# Antibody Fv variants against a bacterial HTH cro/C1-type protein

The target is a bacterial protein containing a cro/C1-type helix-turn-helix (HTH) domain, and the sequence here may cover only one domain of it.

Target sequence: MQIGKVVAIRIEQLCRQHGMTLNKLGTVSGVTQSTLYNIVSGASKNPTVSTVKKICDGLDISIVEFFDDDLFQNLEQEIE

Starting antibody Fv: VH: QITLKESGPTLVKPTQTLTLTCTVSGFSLSDYFVHWIRQPPGKALEWLGVIGNHGYEGYNAAFMSRLTITKDNSKNQVVLTMNNMDPVDTATYYCARDLDGTPNIAYWGQGTLVTVSS VL: DIQMTQSPSSLSASVGDRVTITCKASQDIDDNLAWYQQKPGKAPKLLIYDASTLQTGVPDRFSGSGYGTDFTFTISSLQPEDIATYFCQQYGIDSSTFGQGTKLEIK

Structure prediction before any mutation:
């Protein structure tokens, strides 16, 4: 599975676990609705590390906790 | 061609549960958010909720206590369940898909009128 | 929690007239506003999104402008087929509020 899709899944998971709407996540993270939508829909395949960190800040979690999930264990290689 | 089509009962008695099914074609439910919107006769559109690509659910606070949206990607179906129907819930119900690249609603089903009366 | 106030509630105009409809948001929504056309018995049709971007296939006599709380929809030269109700919509990923609509009739 490609990393952009796994990041999208992780964001939706964490929103559900924290009882947080995607709209509110964008607001508290300082990420525009369009940017967040493109990540969670899969239209943006390569979210930046900075954007992921902003999302973590909005969720009040560490970036380590964001990536601490089995979803990240079977990523496809980025090198073609 | 992108299509969405609502199906279900057209008459429901007060207190009963409404179940509407949205059958989609021309896109994958794993790639797009699907919304439910309703329009009471002669009144404004009311957004009910959304289901995301990977199980995220968002609901209008006014309806969230009695509203559930689910989906089955293998059947190309999104299902609205609304408990405790009342005559004020009489409306045309639409399912709709967002426009790629922005969270606005571009592709609408034809709608189905649901009447709630004794 | 965002309220959309649309003006006027109804409007009567002649073919060729310039028509203007406004929406006011109860709080700053940047440019997250769409305009829809709805004919009787039909689903809404998206005309404009992001306040000013014309949807593919929509005639360029339709336009929108605004940012923040005050938004304007304009038909530059009204045509007979433009008889419809027009709605604004504030949107986010998982929230949305519609204006009450403006019924447009031809004199």
């Amino acid at each position: 599975m490609q990393i952009g899709k796994v990041v999208a899944i992780r964001i939706e998971q964490l929103c559900r676990q924290h009882g947080m709407t995607l709209n509110k996540l964008g607001t508290v993270s300082g990420v525009t609705q369009s940017t967040l939508y493109n990540i969670v829909s899969g239209a943006s395949k390569n979210p930046t590390v900075s954007t992921v960190k902003k999302i973590c800040d909005g969720l009040d979690i560490s970036i380590v906790e964001f990536f601490d999930d089995d979803l990240f264990q079977n990523l496809e290689q980025e090198i073609e | 061609q992108i299509t969405l089509k609502e199906s279900g009962p057209t008459l429901v008695k007060p207190t009963q549960t409404l179940t509407l099914t949205c059958t989609v074609s021309g896109f994958s439910l794993s790639d797009y958010f699907v919304h439910w919107i309703r329009q009471p006769p002669g009144k404004a559109l009311e957004w009910l909720g959304v289901i995301g690509n990977h199980g995220y659910e968002g609901y209008n606070a006014a309806f969230m206590s009695r509203l559930t949206i689910t989906k089955d990607n293998s059947k190309n179906q999104v299902v609205l369940t609304m408990n405790n129907m009342d005559p004020v819930d009489t409306a045309t119900y639409y399912c709709a898909r967002d426009l790629d690249g922005t969270p606005n609603i571009a592709y609408w089903g034809q709608g189905t009128l649901v009447t709630v009366s004794s | 929690d965002i309220q959309m106030t649309q003006s006027p509630s109804s409007l009567s105009a002649s073919v060729g007239d310039r028509v203007t409809i406004t929406c006011k948001a109860s709080q700053d929504i940047d440019d997250n506003l769409a305009w829809y056309q709805q004919k009787p018995g039909k689903a809404p049709k998206l005309l404009i999104y992001d306040a000013s971007t014309l949807q593919t296939g929509v005639p360029d006599r339709f336009s929108g402008s605004g940012y923040g709380t005050d938004f304007t929809f304009t038909i530059s030269s009204l045509q007979p087929e433009d008889i419809a109700t027009y709605f604004c919509q504030q949107y986010g990923i998982d929230s949305s509020t519609f204006g009450q609509g403006t019924k447009l009739e031809i004199k």

The site is mostly helical. It combines nonpolar and aromatic target residues, including Ile9, Leu22, Leu36, Tyr37 and Val40, with polar ones such as Glu12, Asn23 and Gln33. Binder residues are labelled heavy or light, and numbering is sequential along each chain, not by an antibody scheme.

All structures and outcomes here are predicted, and none rests on measurement. Each round modifies the baseline, the best design so far, and is compared with it.

## Round 1: light Tyr91 to Val

Per the model, binding moves sharply upward after light Tyr91 to Val. In CDR-L3, the tyrosine has no stable target contact, whereas the valine's backbone hydrogen-bonds to target Gln33. Light Asn32 also gains a bond to that glutamine, and the heavy Thr102 backbone gains one to target Tyr37. A smaller side chain may let the surrounding loops settle against the helix. This variant becomes the baseline.

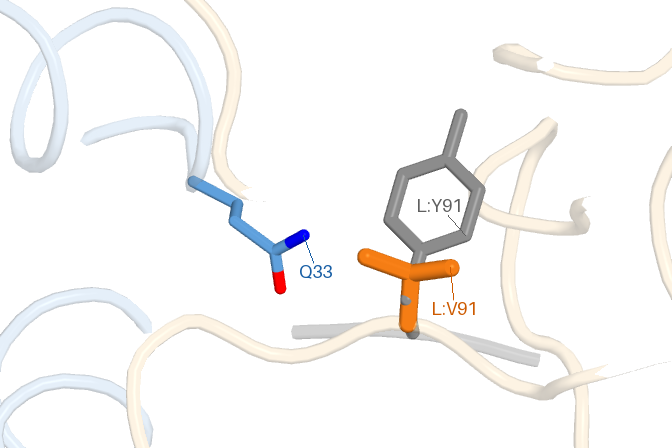
Light Tyr91 to Val beside target Gln33, with the old side chain gray, the new one orange and the target blue. These views use one predicted model apiece and draw its polar contacts as dashes; the text counts only contacts that most of the models share.

## Round 2: light Ile93 to Val

Light Ile93 to Val is evaluated for binding, and the prediction is unfavorable. Both CDR-L3 side chains rest against target Leu22, Gln33, Leu36 and Tyr37, but the backbone hydrogen bond shifts from target Asn23 to Gln33. Valine, a carbon shorter, probably fills this largely nonpolar patch less well. The baseline stays.

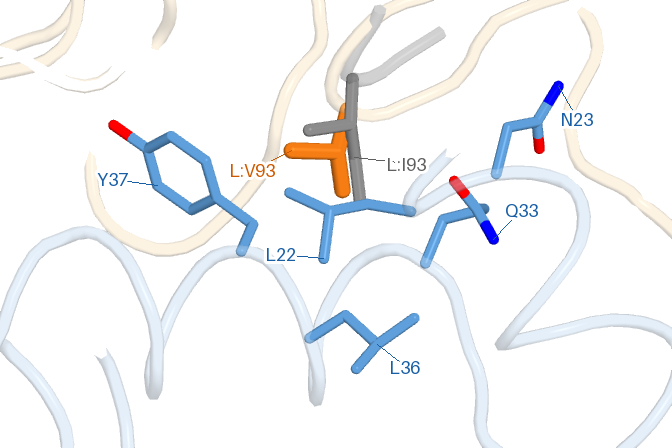
Light Ile93 to Val among target Leu22, Asn23, Gln33, Leu36 and Tyr37.

## Round 3: heavy Asp31 to Leu and heavy Gly55 to Val

The variant with heavy Asp31 to Leu and Gly55 to Val is predicted to bind less strongly than the baseline. Heavy position 31, in CDR-H1, only grazes target Ser41 either way. In CDR-H2, heavy Val55 adds packing against target Glu12 and backbone bonds to Glu12 and Arg16, but neighboring heavy Tyr56 loses its bond to the target Leu22 backbone. New contacts may come at a neighbor's expense. Neither replacement is kept.

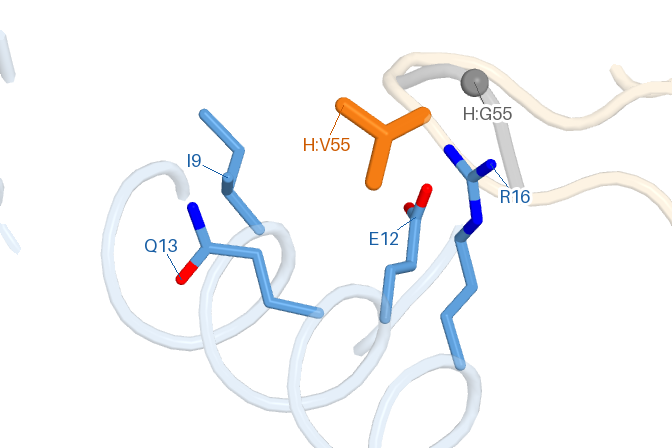
Heavy Gly55 to Val near target Ile9, Glu12, Gln13 and Arg16.

## Round 4: light Gly92 to Thr

For this binder, light Gly92 to Thr hinders predicted binding. The threonine leans on target Asn23, which glycine only brushes, but light Asn32 and Val91 lose their hydrogen bonds to target Gln33. Glycine may permit a CDR-L3 shape that a side chain disturbs, and it stays.

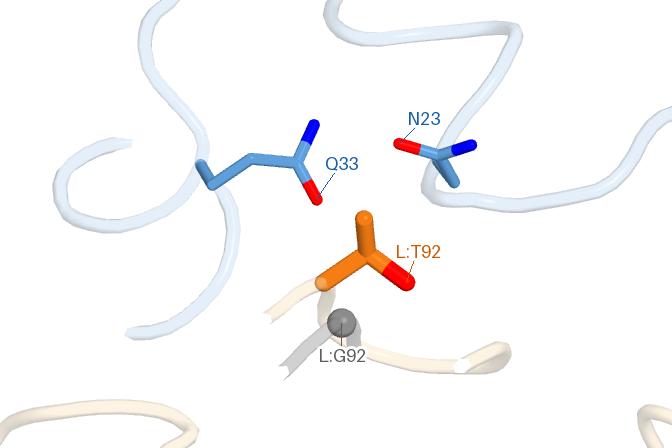
Light Gly92 to Thr beside target Asn23 and Gln33.

## Round 5: heavy Thr102 to Ile and light Ile93 to Ser

With heavy Thr102 to Ile and light Ile93 to Ser, predicted affinity is far down. The variant has no reliable bound structure, so its contacts are unknown. In the baseline, heavy Thr102 in CDR-H3 bonds to target Tyr37 through its backbone, while light Ile93 supplies nonpolar bulk that serine lacks. Losing that bulk is a plausible but unisolated cause. Both replacements are dropped.

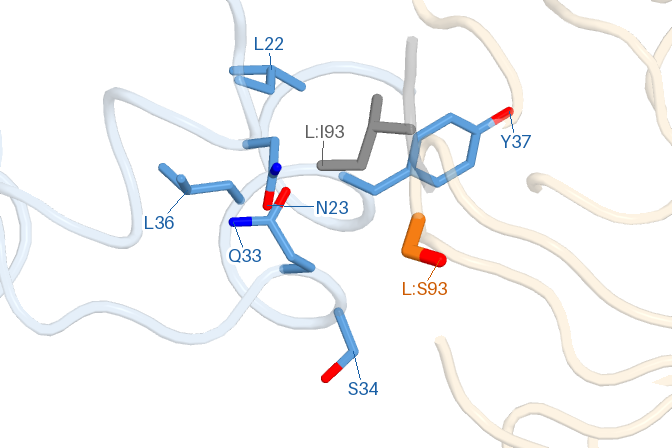
Light Ile93 to Ser with target Leu22, Gln33, Leu36, Tyr37 and their neighbors.

## Round 6: heavy Leu99 to Asn and light Gly92 to Ala

After heavy Leu99 to Asn and light Gly92 to Ala, modelled binding moves downward. Heavy position 99, in CDR-H3, keeps its backbone bond to target Tyr37. The alanine hardly reaches the target, yet light Asn32 and Val91 again lose their bonds to target Gln33. The echo of round 4 suggests that even a methyl group disturbs this loop. The baseline stands.

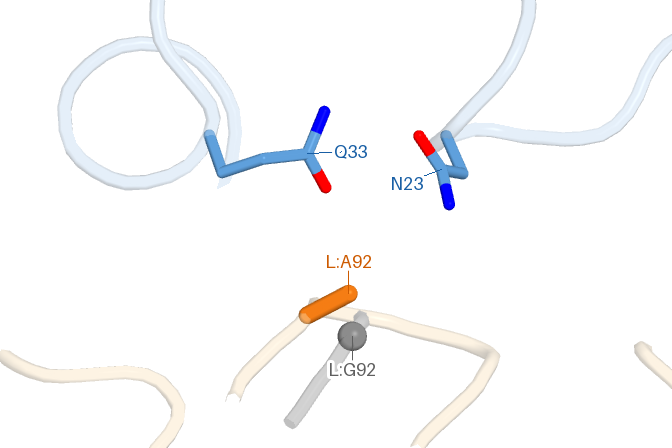
Light Gly92 to Ala near target Asn23 and Gln33.

## Round 7: heavy Glu57 to Gln and light Val91 to His

Heavy Glu57 to Gln and light Val91 to His are evaluated together, and the predicted effect on binding is about neutral. Removing the CDR-H2 charge costs a salt bridge to target Arg16, while histidine preserves the backbone bond to target Gln33. The bridge appears dispensable, unless the replacements offset each other. Neither is carried forward.

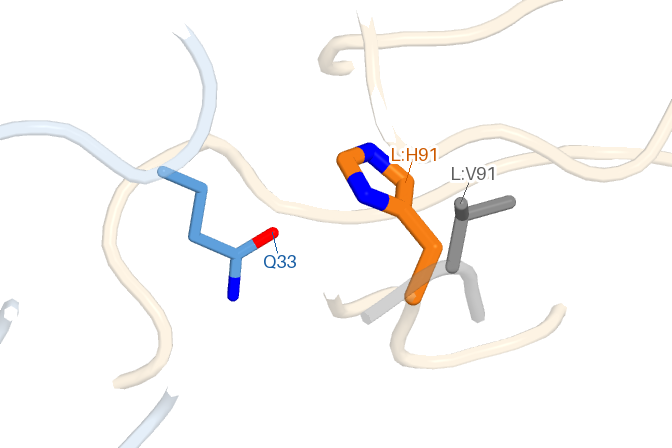
Light Val91 to His beside target Gln33.

## Round 8: heavy Tyr56 to Thr and light Ile93 to Lys

The variant with heavy Tyr56 to Thr and light Ile93 to Lys is expected to bind far less strongly than the baseline. It cannot be placed on the target with confidence. Both original side chains cover target Leu22, and the tyrosine also meets target Glu12 and Cys15. Shrinking one and charging the other probably spoils that cover. The baseline is unchanged.

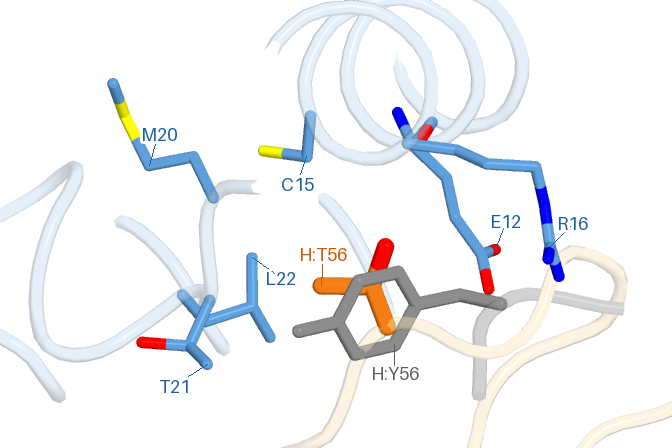
Heavy Tyr56 to Thr with target Glu12, Cys15, Leu22 and nearby residues.

## Round 9: heavy His54 to Tyr and light Ile93 to Asn

Pairing heavy His54 to Tyr with light Ile93 to Asn hinders computed binding. In CDR-H2, the tyrosine trades contact with target Glu12 for Ala8. The asparagine adds hydrogen bonds to target Gln33 but stops packing against it and target Leu36. Polar bonds may be a poor substitute for nonpolar fit here, although either replacement could be responsible. Neither is kept.

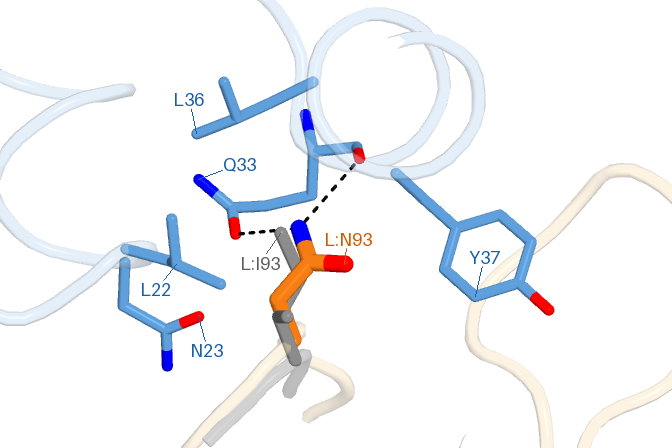
Light Ile93 to Asn among target Leu22, Asn23, Gln33, Leu36 and Tyr37.

## Round 10: heavy His54 to Thr and heavy Pro103 to Glu

With heavy His54 to Thr and Pro103 to Glu, predicted affinity is up. Threonine gives up target Lys5, stays against Ile9 and hydrogen-bonds to Glu12 through its side chain. In CDR-H3, glutamate retains proline's contact with target Tyr37 and also reaches target Gln33, whose amide can donate a hydrogen bond to a carboxylate. Either change could supply the gain, and both enter the baseline.

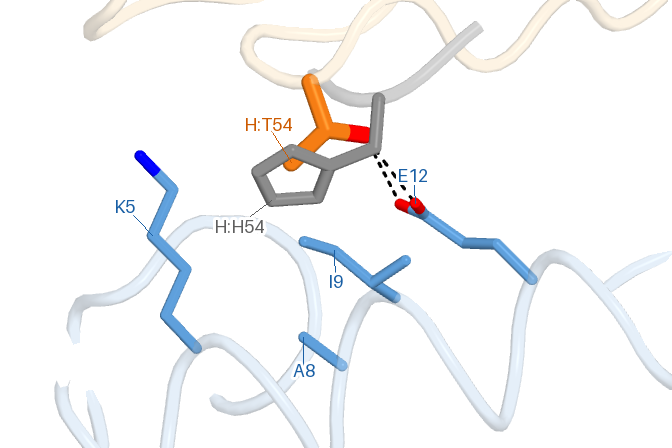
Heavy His54 to Thr beside target Lys5, Ala8, Ile9 and Glu12.

## Round 11: heavy Asp98 to Leu and light Asp94 to Asn

After heavy Asp98 to Leu and light Asp94 to Asn, modelled binding moves steeply downward, and no dependable complex emerges. In the baseline, heavy Asp98 hydrogen-bonds to target Tyr37, and light Asp94 to the backbone of target Leu22 and Asn23. Leucine's side chain cannot make such bonds, and neutral asparagine may suit those backbone amides less well than a carboxylate. Both aspartates stay.

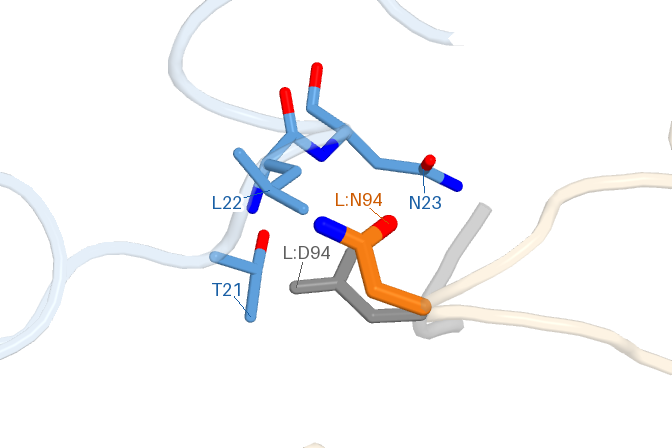
Light Asp94 to Asn, laid onto the earlier design's pose, near target Thr21, Leu22 and Asn23.

## Round 12: heavy Phe33 to Trp and heavy Thr54 to Phe

Heavy Phe33 to Trp and Thr54 to Phe are assessed for binding, and the prediction is favorable. In CDR-H1, the larger ring keeps target Val40 and Ser41 and adds Leu22 and Tyr37. Heavy Phe54 gives up the bond to target Glu12 but spreads across target Lys5, Ala8, Ile9, Ser41 and Gly42. Broader aromatic packing probably explains the gain, and the pair joins the baseline.

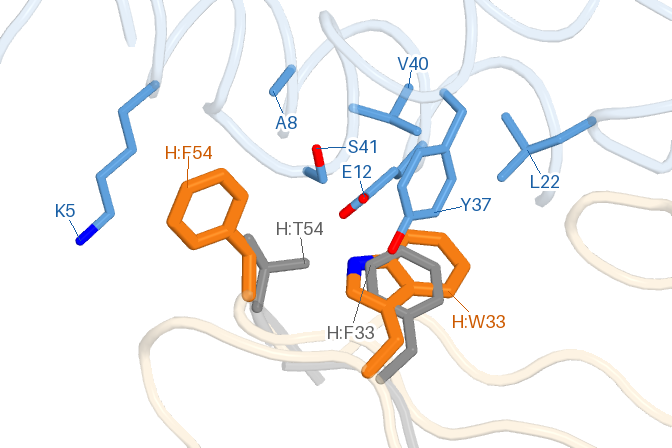
Heavy Thr54 to Phe and Phe33 to Trp with target Lys5, Ala8, Glu12, Leu22, Tyr37, Val40 and Ser41.

## Round 13: heavy Tyr56 to Phe

The heavy Tyr56 to Phe variant is predicted to bind far less strongly than the baseline. Only a hydroxyl is removed, and both rings lie against target Glu12 and Leu22. The tyrosine's earlier bond to the target Leu22 backbone is already absent from this baseline, so the contacts do not explain the drop. Tyrosine stays.

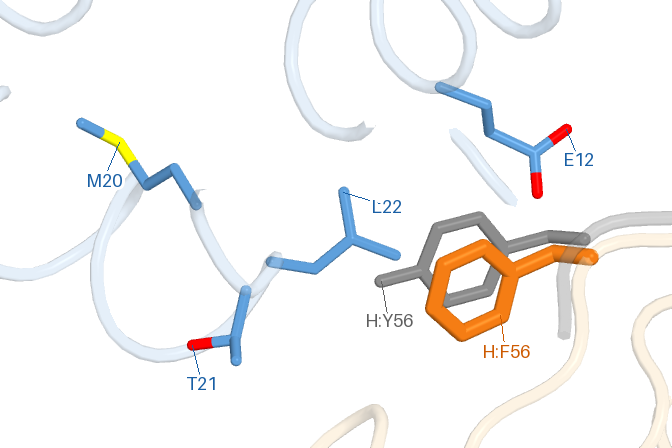
Heavy Tyr56 to Phe beside target Glu12, Met20, Thr21 and Leu22.

## Round 14: heavy Thr102 to Asp and light Ile93 to Val

For this binder, heavy Thr102 to Asp with light Ile93 to Val greatly hinders predicted binding. Heavy position 102 only skims target Tyr37 in either form. The valine loses contact with target Leu36, and heavy Glu103 and light Val91 lose their bonds to target Gln33. Valine is already unfavorable in round 2, and a new negative charge beside heavy Glu103 may add to the cost. The baseline holds.

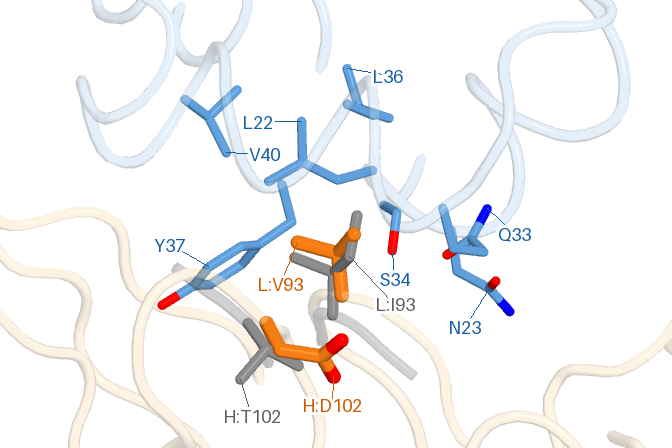
Light Ile93 to Val and heavy Thr102 to Asp with target residues including Leu22, Gln33, Leu36 and Tyr37.

## Round 15: heavy Trp33 to Phe and light Asn32 to Asp

With heavy Trp33 to Phe and light Asn32 to Asp, computed affinity is sharply down. The smaller ring no longer reaches target Leu22. In CDR-L1, aspartate still rests against target Gln33, but that glutamine loses its bonds to heavy Glu103 and light Val91. Reduced packing and the added charge may both contribute. Neither replacement is retained.

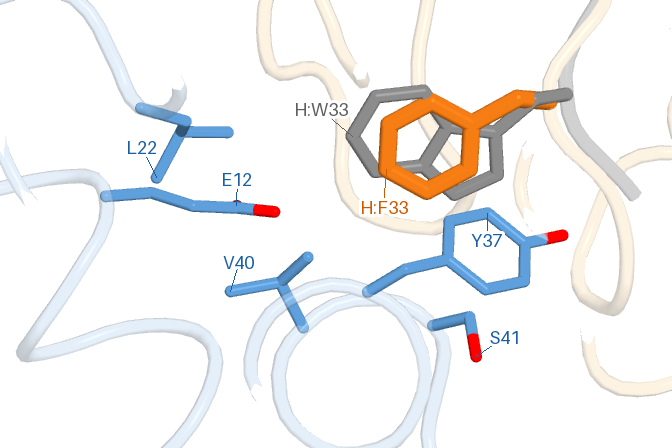
Heavy Trp33 to Phe among target Glu12, Leu22, Tyr37, Val40 and Ser41.

## Round 16: heavy Asp98 to Gly and heavy Glu103 to Pro

After heavy Asp98 to Gly and Glu103 to Pro, modelled binding moves neither clearly up nor down. Their side-chain hydrogen bonds to target Tyr37 and Gln33 disappear, although proline still meets the tyrosine. New backbone bonds, from heavy Gly101 to target Asn38 and light Ile93 to target Gln33, may compensate. Losing the heavy Asp98 bond therefore seems insufficient to explain round 11. The baseline stays.

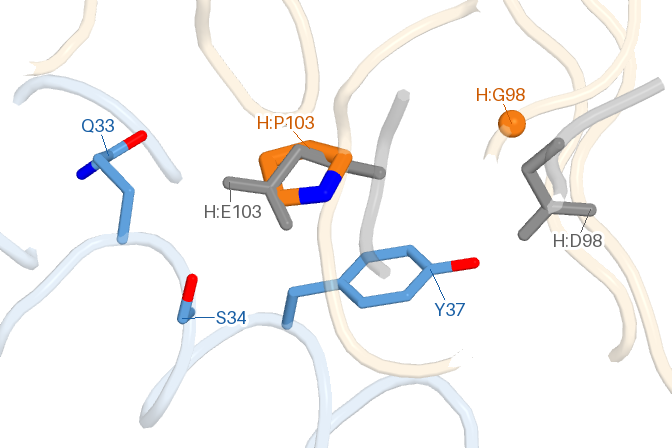
Heavy Glu103 to Pro and Asp98 to Gly near target Gln33, Ser34 and Tyr37.

## Round 17: heavy Tyr56 to Glu and light Gly92 to Thr

Heavy Tyr56 to Glu and light Gly92 to Thr are evaluated for binding, and the prediction is strongly unfavorable. The bound arrangement is too uncertain to assign contacts. Glutamate removes the ring from target Leu22 and may repel target Glu12, while the threonine is unfavorable alone in round 4. Both are discarded.

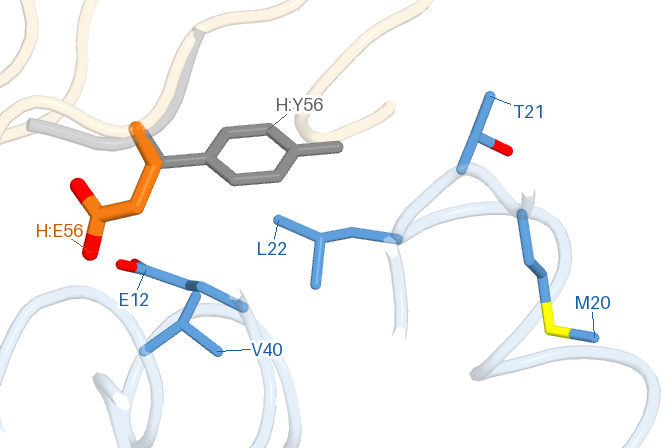
Heavy Tyr56 to Glu, laid onto the earlier design's pose, near target Glu12, Met20, Thr21, Leu22 and Val40.

## The resulting design and what the target wants

The best design is the round 12 variant, with light Val91 and heavy Trp33, Phe54 and Glu103. It is predicted to bind far better than the start, and its interface is modelled with confidence.

Final sequence: VH: QITLKESGPTLVKPTQTLTLTCTVSGFSLSDYWVHWIRQPPGKALEWLGVIGNFGYEGYNAAFMSRLTITKDNSKNQVVLTMNNMDPVDTATYYCARDLDGTENIAYWGQGTLVTVSS VL: DIQMTQSPSSLSASVGDRVTITCKASQDIDDNLAWYQQKPGKAPKLLIYDASTLQTGVPDRFSGSGYGTDFTFTISSLQPEDIATYFCQQVGIDSSTFGQGTKLEIK

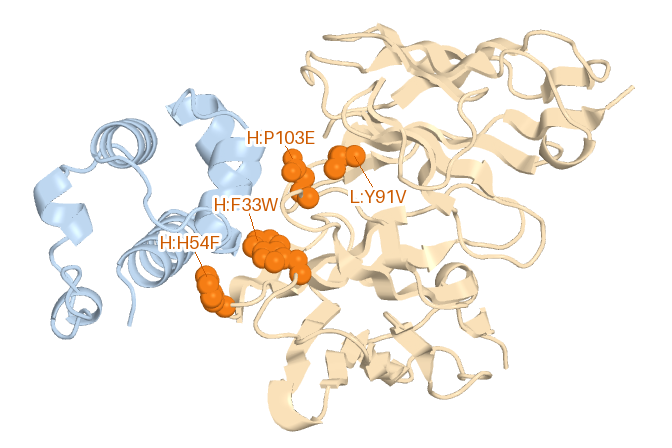
The whole final complex, with the target pale blue, the binder pale orange and side chains that differ from the start as orange spheres.

The predictions favor generous nonpolar cover around target Leu22 and Tyr37, with isoleucine at light 93 and tyrosine specifically at heavy 56. They also favor, as a pair, tryptophan at heavy 33 on that patch and phenylalanine at heavy 54 over target Lys5, Ala8 and Ile9.

Around this core, the favored design bonds to target Gln33 through the backbone of a compact light Val91, with glycine beside it at light 92. Light Asp94 bonds to the target backbone at Leu22 and Asn23, and heavy Asn53 at Ser41, though neither is tested alone. Heavy Asp98 and Glu103 add polar contacts but appear jointly replaceable.

The predictions argue against shortening light Ile93, adding a side chain at light 92, keeping tyrosine at light 91 or removing even the hydroxyl of heavy Tyr56. Paired replacements also counsel against polar residues at light 93 and new acids at light 32 or heavy 102. Overall, they favor preserving nonpolar fit and loop shape over simply adding hydrogen bonds.